# Fitting a helical minibinder to a YdeI/OmpD-associated protein

The target, a bacterial YdeI/OmpD-associated family protein, poses a problem of mixed chemistry. Nonpolar side chains and exposed backbone groups lie among arginines and aspartates, so a binder must cover the surface while compensating polar groups for the water they lose.

Target sequence: MTDLGDNLAVWHGASESVEGVPAIRAEHVQAWRDWLSANSYTVPEIWLIIHDRGAGTPSVGFHDAIEHALCFGWVDSRAVRRDHDSVYVAFAPRHPSTVWGPASRRRAERMIEAGLMRPPGQHLIDQARAAGTWEAPKDARARS

Starting 85-residue binder: MPEELRKKIKEELIKELKKLEERLEKYRDEMSDEELKKILRKLQGEIGRIIEEATKILEPDDRSEVLEVFFEVKGKIKKYLRERR

Every structure and binding outcome described here is computationally predicted rather than measured. Each variant is made from, and compared with, the incumbent, the best design so far. Substitutions are always in the binder, whose second and third helices face the target.

## 1. Position 55

Serine in place of Thr55 is expected to improve binding greatly. Both side chains at this helix 2 position rest against target Arg78, and both residues hydrogen-bond to the backbone of target Ala79. Serine also packs against Ala79, a small difference that hardly explains so large a gain. Ser55 is carried forward.

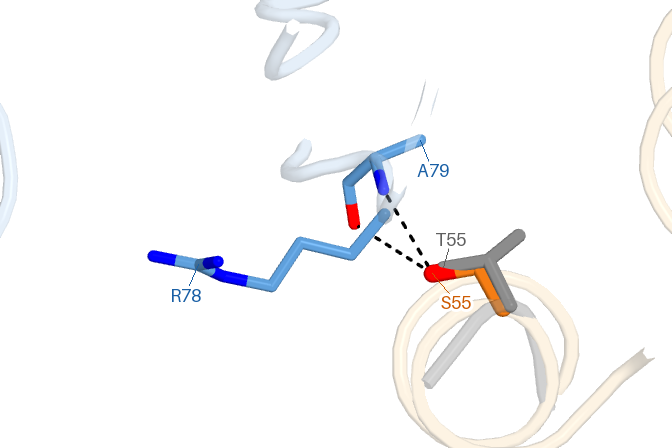
Serine (orange) in place of Thr55 (gray), beside target Arg78 and Ala79 (blue). Dashes in these pictures mark polar contacts in a single prediction; some don't hold up in repeat predictions, and the text doesn't count them.

## 2. Positions 52, 61 and 78

Methionine in place of Glu52, glycine in place of Asp61 and isoleucine in place of Lys78 sharply weaken predicted binding. No reliable pose emerges. In the incumbent, Glu52 pairs with target Arg81, Asp61 hydrogen-bonds to target Ala103 and Ser104, and Lys78 pairs with target Asp52 and Asp85. Three charged groups vanish together, so their effects cannot be separated.

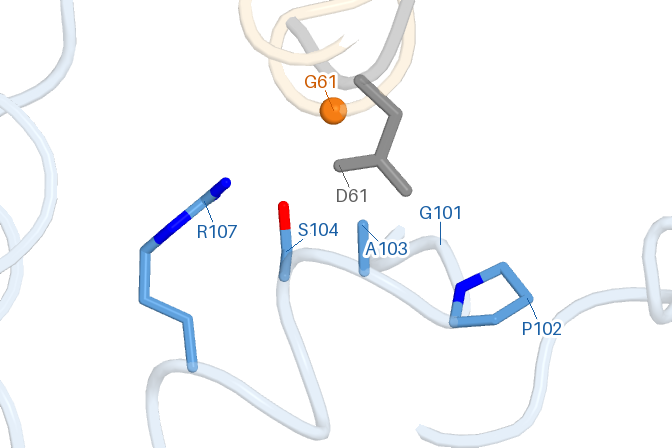
Glycine in place of Asp61, near target Gly101, Ala103 and Ser104.

## 3. Position 52

With lysine in place of Glu52, the complex is predicted to form far less readily. The helix 2 glutamate touches target Val80 and engages both the backbone and charge of target Arg81. Lysine holds no lasting contact and the binder shifts, plausibly because Arg81 repels it.

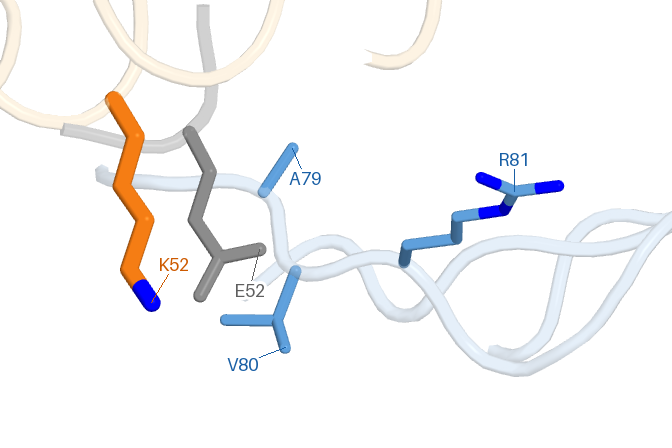
Lysine in place of Glu52, beside target Ala79, Val80 and Arg81.

## 4. Positions 49, 67 and 68

Prolines in place of Arg49 and Leu67, with leucine in place of Glu68, are expected to weaken binding severely. In the incumbent, Arg49 lies against target Arg81, Leu67 covers target Phe62 and Ala79, and Glu68 hydrogen-bonds to target His63. The variant cannot be placed with confidence. Proline lacks a backbone amide hydrogen and may disrupt both interface helices, although no substitution is isolated.

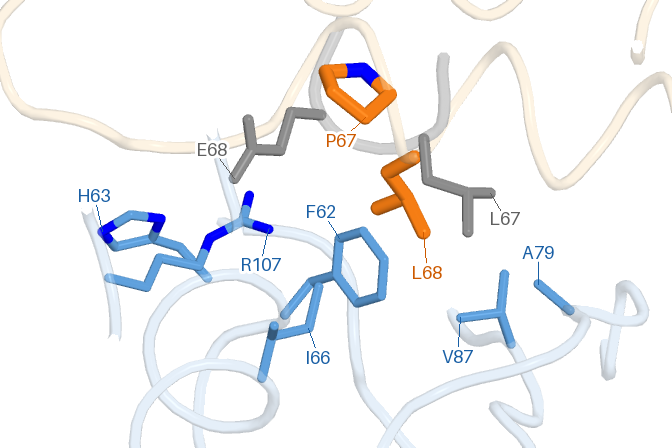
Leucine in place of Glu68 and proline in place of Leu67, near target Phe62, His63 and Ala79.

## 5. Position 60

Histidine in place of Pro60 greatly weakens modelled binding. At the start of helix 3, it keeps proline's contact with target Val75 but loses target Thr98. Binder Lys56 and Arg63 also lose packing against target Arg78 and Asp76, respectively. New polar contacts appear elsewhere, so these losses only partly explain the result.

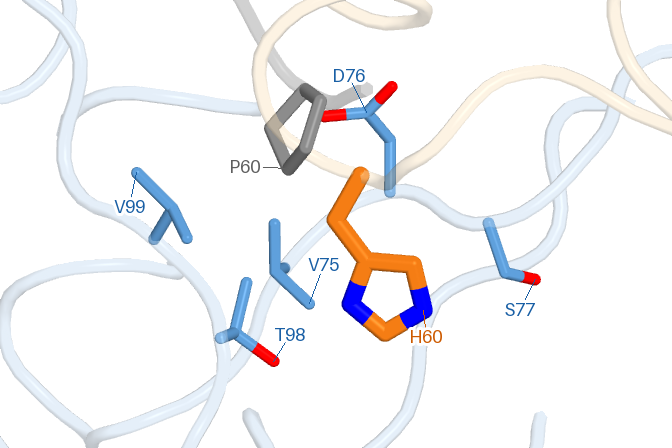
Histidine in place of Pro60, near target Val75 and Thr98.

## 6. Position 60

With glutamate in place of Pro60, the complex is predicted to form more readily. Like histidine, glutamate keeps target Val75 and loses Thr98, but it adds a salt bridge to target Arg94, a likely source of the gain. Binder Glu72 also pairs with target Arg53. Glu60 joins the incumbent.

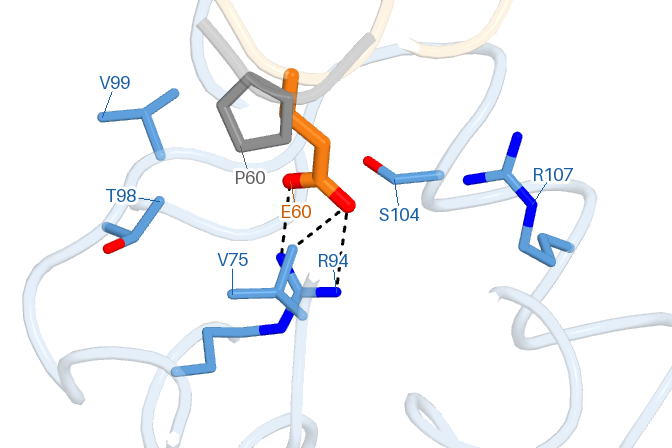
Glutamate in place of Pro60, near target Val75, Arg94 and Arg107.

## 7. Position 61

Isoleucine in place of Asp61 is expected to weaken binding drastically. The aspartate, early in helix 3, hydrogen-bonds to the backbone of target Ala103 and Ser104 and to the Ser104 hydroxyl, apparently capping a target helix. A hydrocarbon side chain cannot do this, and the variant finds no dependable pose.

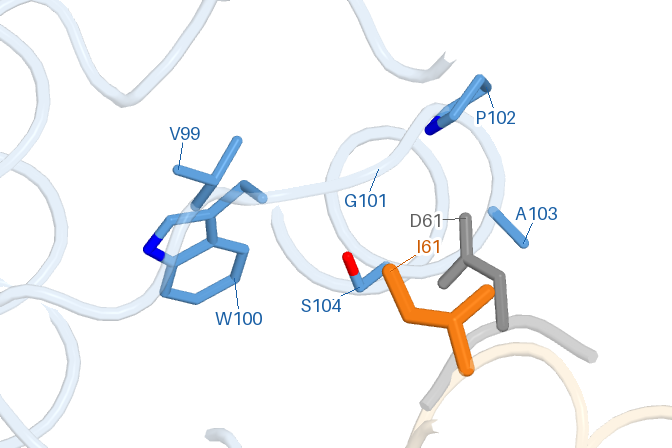
Isoleucine in place of Asp61, overlaid on the incumbent's pose near target Gly101, Ala103 and Ser104.

## 8. Position 72

Serine in place of Glu72 leaves predicted binding about the same. The salt bridge from helix 3 to target Arg53 dwindles to a glancing contact, suggesting that this pair contributes little. The incumbent keeps Glu72.

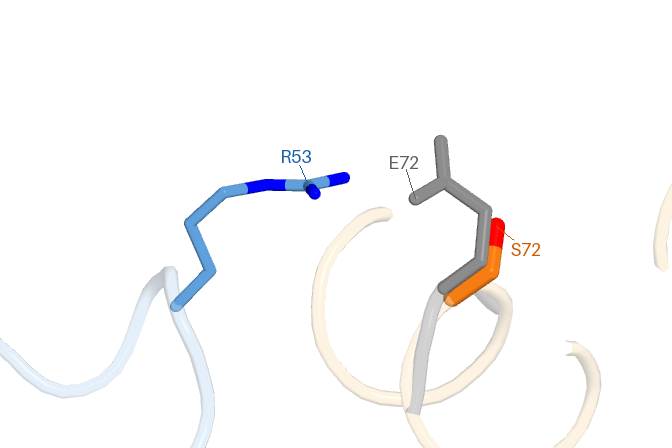
Serine in place of Glu72, beside target Arg53.

## 9. Position 55

With threonine in place of Ser55, the complex is predicted to form about as readily. The hydrogen bond to target Ala79 survives, while packing against it disappears. This reverses the first substitution without reversing its large gain, so serine's advantage may depend on context, which now includes Glu60. Ser55 stays.

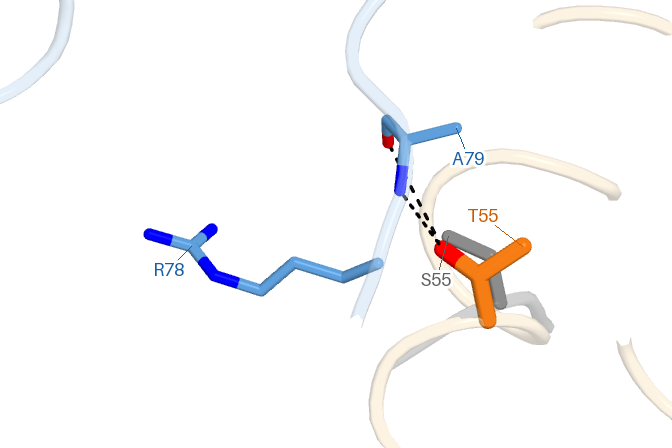
Threonine in place of Ser55, beside target Arg78 and Ala79.

## 10. Positions 68, 71 and 78

Valine in place of Glu68, glutamate in place of Phe71 and arginine in place of Lys78 are expected to weaken binding greatly. Along helix 3, valine loses the hydrogen bond to target His63. Glutamate touches only Phe62 of the target's Ile50, Phe62 and Val87 cluster. Arginine keeps lysine's salt bridges but loses its bond to the target His84 backbone. Placing charge against a nonpolar patch is a plausible, unisolated cause.

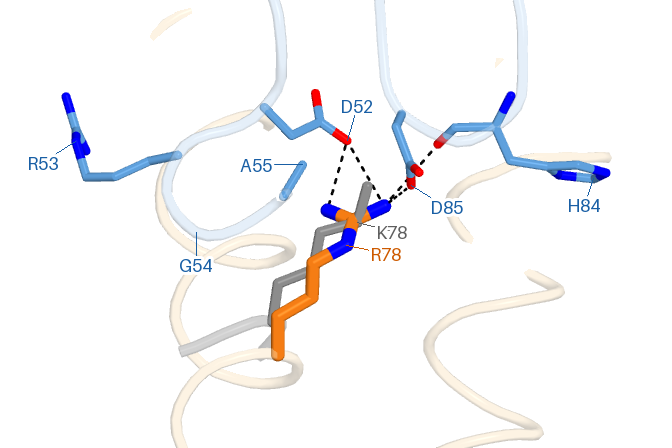
Arginine in place of Lys78, near target Asp52, Ala55 and Asp85.

## 11. Position 48

Tyrosine in place of Gly48 weakens computed binding. Where the helix 2 glycine only grazes target Arg81, tyrosine lies against it and hydrogen-bonds to the target Asp83 backbone. However, binder Gly45 and Glu52 lose hydrogen bonds to Arg81, suggesting that the ring displaces more useful contacts.

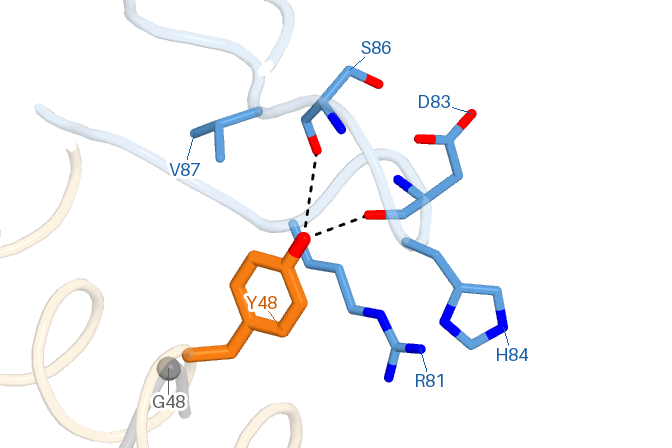
Tyrosine in place of Gly48, near target Arg81 and Asp83.

## 12. Positions 67, 68 and 71

With proline in place of Leu67, aspartate in place of Glu68 and leucine in place of Phe71, the complex is predicted to form far less readily. All three original residues touch target Phe62, and the variant has no trustworthy pose. Distortion of helix 3 and poorer coverage by smaller side chains could both contribute.

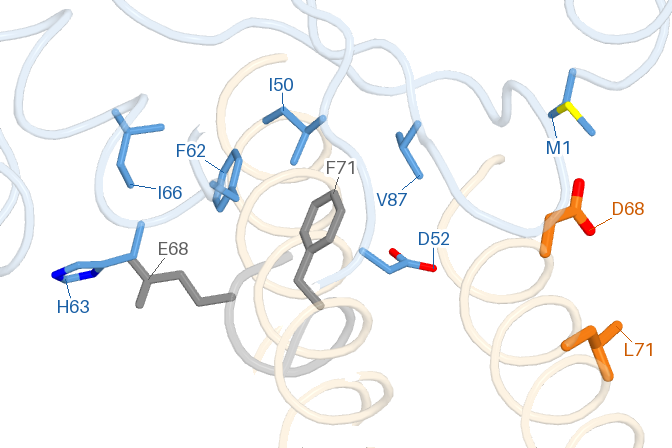
Leucine in place of Phe71 and aspartate in place of Glu68, overlaid on the incumbent's pose near target Ile50, Phe62 and His63.

## 13. Positions 70, 78 and 79

Tryptophan in place of Phe70, tyrosine in place of Lys78 and glutamate in place of Lys79 are expected to improve binding. Phenylalanine scarcely reaches target Val87, whereas tryptophan packs against both Val87 and Arg81. Tyrosine gives up lysine's salt bridges and lies along the target loop at Asp52, Gly54 and Ala55. Glutamate brushes target Arg53, where Lys79 has no stable contact. Broader packing by helix 3 may explain the gain, but the credit belongs to the set, and all three are carried forward.

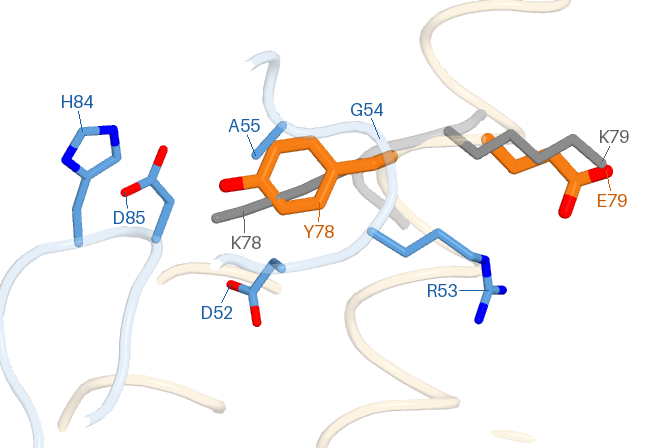
Tyrosine in place of Lys78 and glutamate in place of Lys79, beside target Asp52 through Ala55.

## 14. Position 75

Tyrosine in place of Gly75 leaves modelled binding essentially unchanged. A faint contact from helix 3 to target Arg53 becomes packing against Arg53 and Gly54. Meanwhile binder Gln44 changes partners and Gly45 loses its bond to target Arg81, perhaps offsetting any benefit. Gly75 stays.

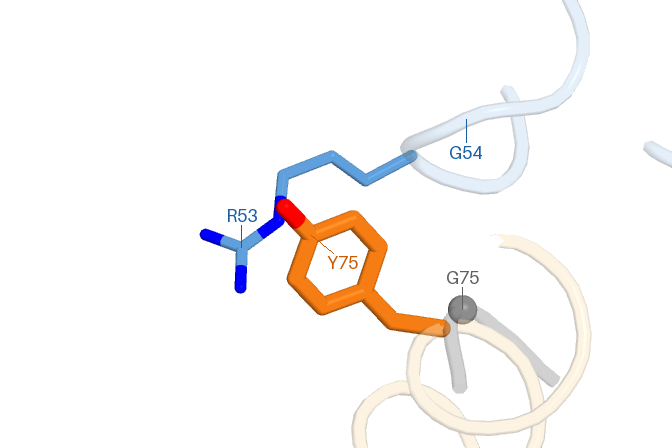
Tyrosine in place of Gly75, beside target Arg53 and Gly54.

## 15. Position 64

With isoleucine in place of Ser64, the complex is predicted to form about as readily. This helix 3 position exchanges a hydrogen bond to target Arg107 for packing against target Phe62, Ile66 and Arg107. The trade appears even, and the incumbent stands.

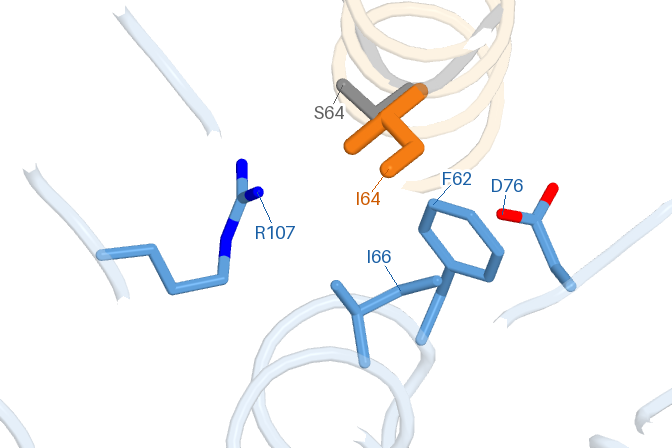
Isoleucine in place of Ser64, near target Phe62, Ile66 and Arg107.

## 16. Positions 49, 51 and 78

Lysine in place of Arg49, valine in place of Ile51 and leucine in place of Tyr78 are expected to leave binding much as it is. Lysine still rests against target Arg81, position 51 has no persistent target contact either way, and leucine covers the same loop residues as tyrosine. Preserved packing probably explains the tie, and none is adopted.

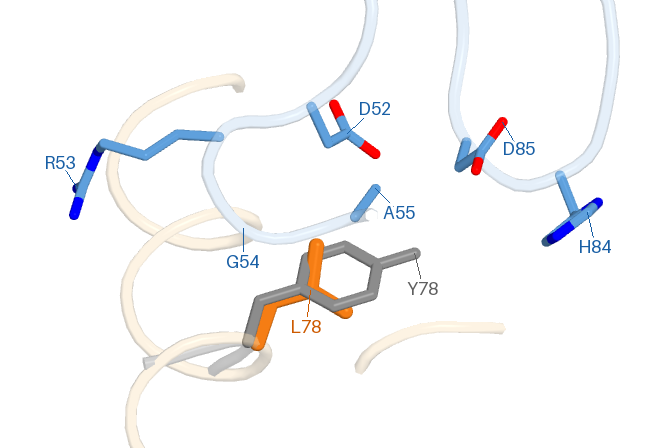
Leucine in place of Tyr78, beside target Asp52, Gly54 and Ala55.

## 17. Position 52

Tyrosine in place of Glu52 leaves predicted binding roughly level. The salt bridge and hydrogen bond to target Arg81 give way to packing across target Ala79, Val80, Arg81 and Val87. A negative charge thus seems dispensable when a neutral ring covers this surface. Glu52 remains.

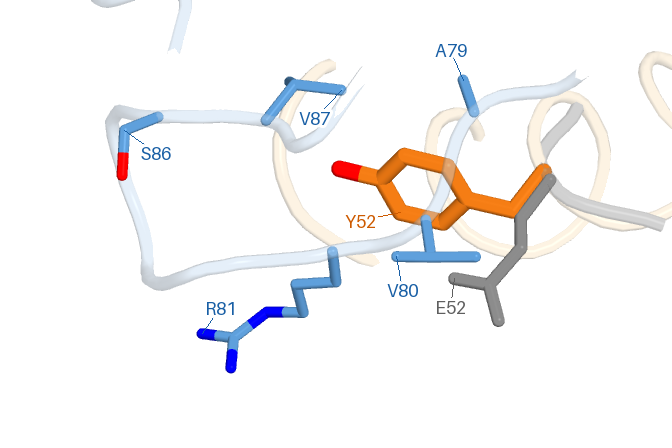
Tyrosine in place of Glu52, near target Ala79, Val80, Arg81 and Val87.

## What the target asks of a binder

The best design is variant 13, which carries Ser55, Glu60, Trp70, Tyr78 and Glu79. Its interface is confidently modelled, and it is predicted to bind far better than the starting design.

Final sequence: MPEELRKKIKEELIKELKKLEERLEKYRDEMSDEELKKILRKLQGEIGRIIEEASKILEEDDRSEVLEVWFEVKGKIYEYLRERR

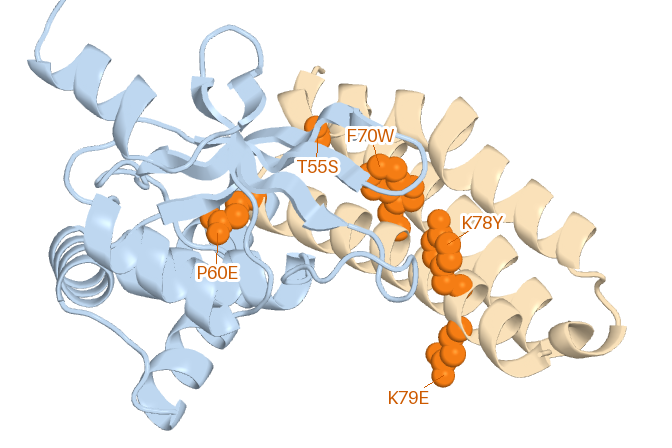
The final complex, with the target pale blue, the binder pale orange and side chains that differ from the start as orange spheres.

The predictions favor acidic residues at the start of binder helix 3: Asp61 to bond with target Ala103 and Ser104, and Glu60 to pair with target Arg94 and Arg107. Farther along, they favor nonpolar Leu67 and Phe71 over target Phe62, with Trp70 beside target Val87 and tyrosine or leucine at 78 against the target's Asp52 loop, although this evidence comes from combined substitutions.

On binder helix 2, they favor following the target strand from Arg78 to Arg81, with serine or, alongside Glu60, threonine at 55, glutamate or tyrosine at 52, and glycine at 48. Binder positions 64, 72 and 75 tolerate the alternatives tried.

The predictions argue against lysine at 52, tyrosine at 48, histidine at 60 and isoleucine at 61 and, less directly, against proline within either helix or charge at 71.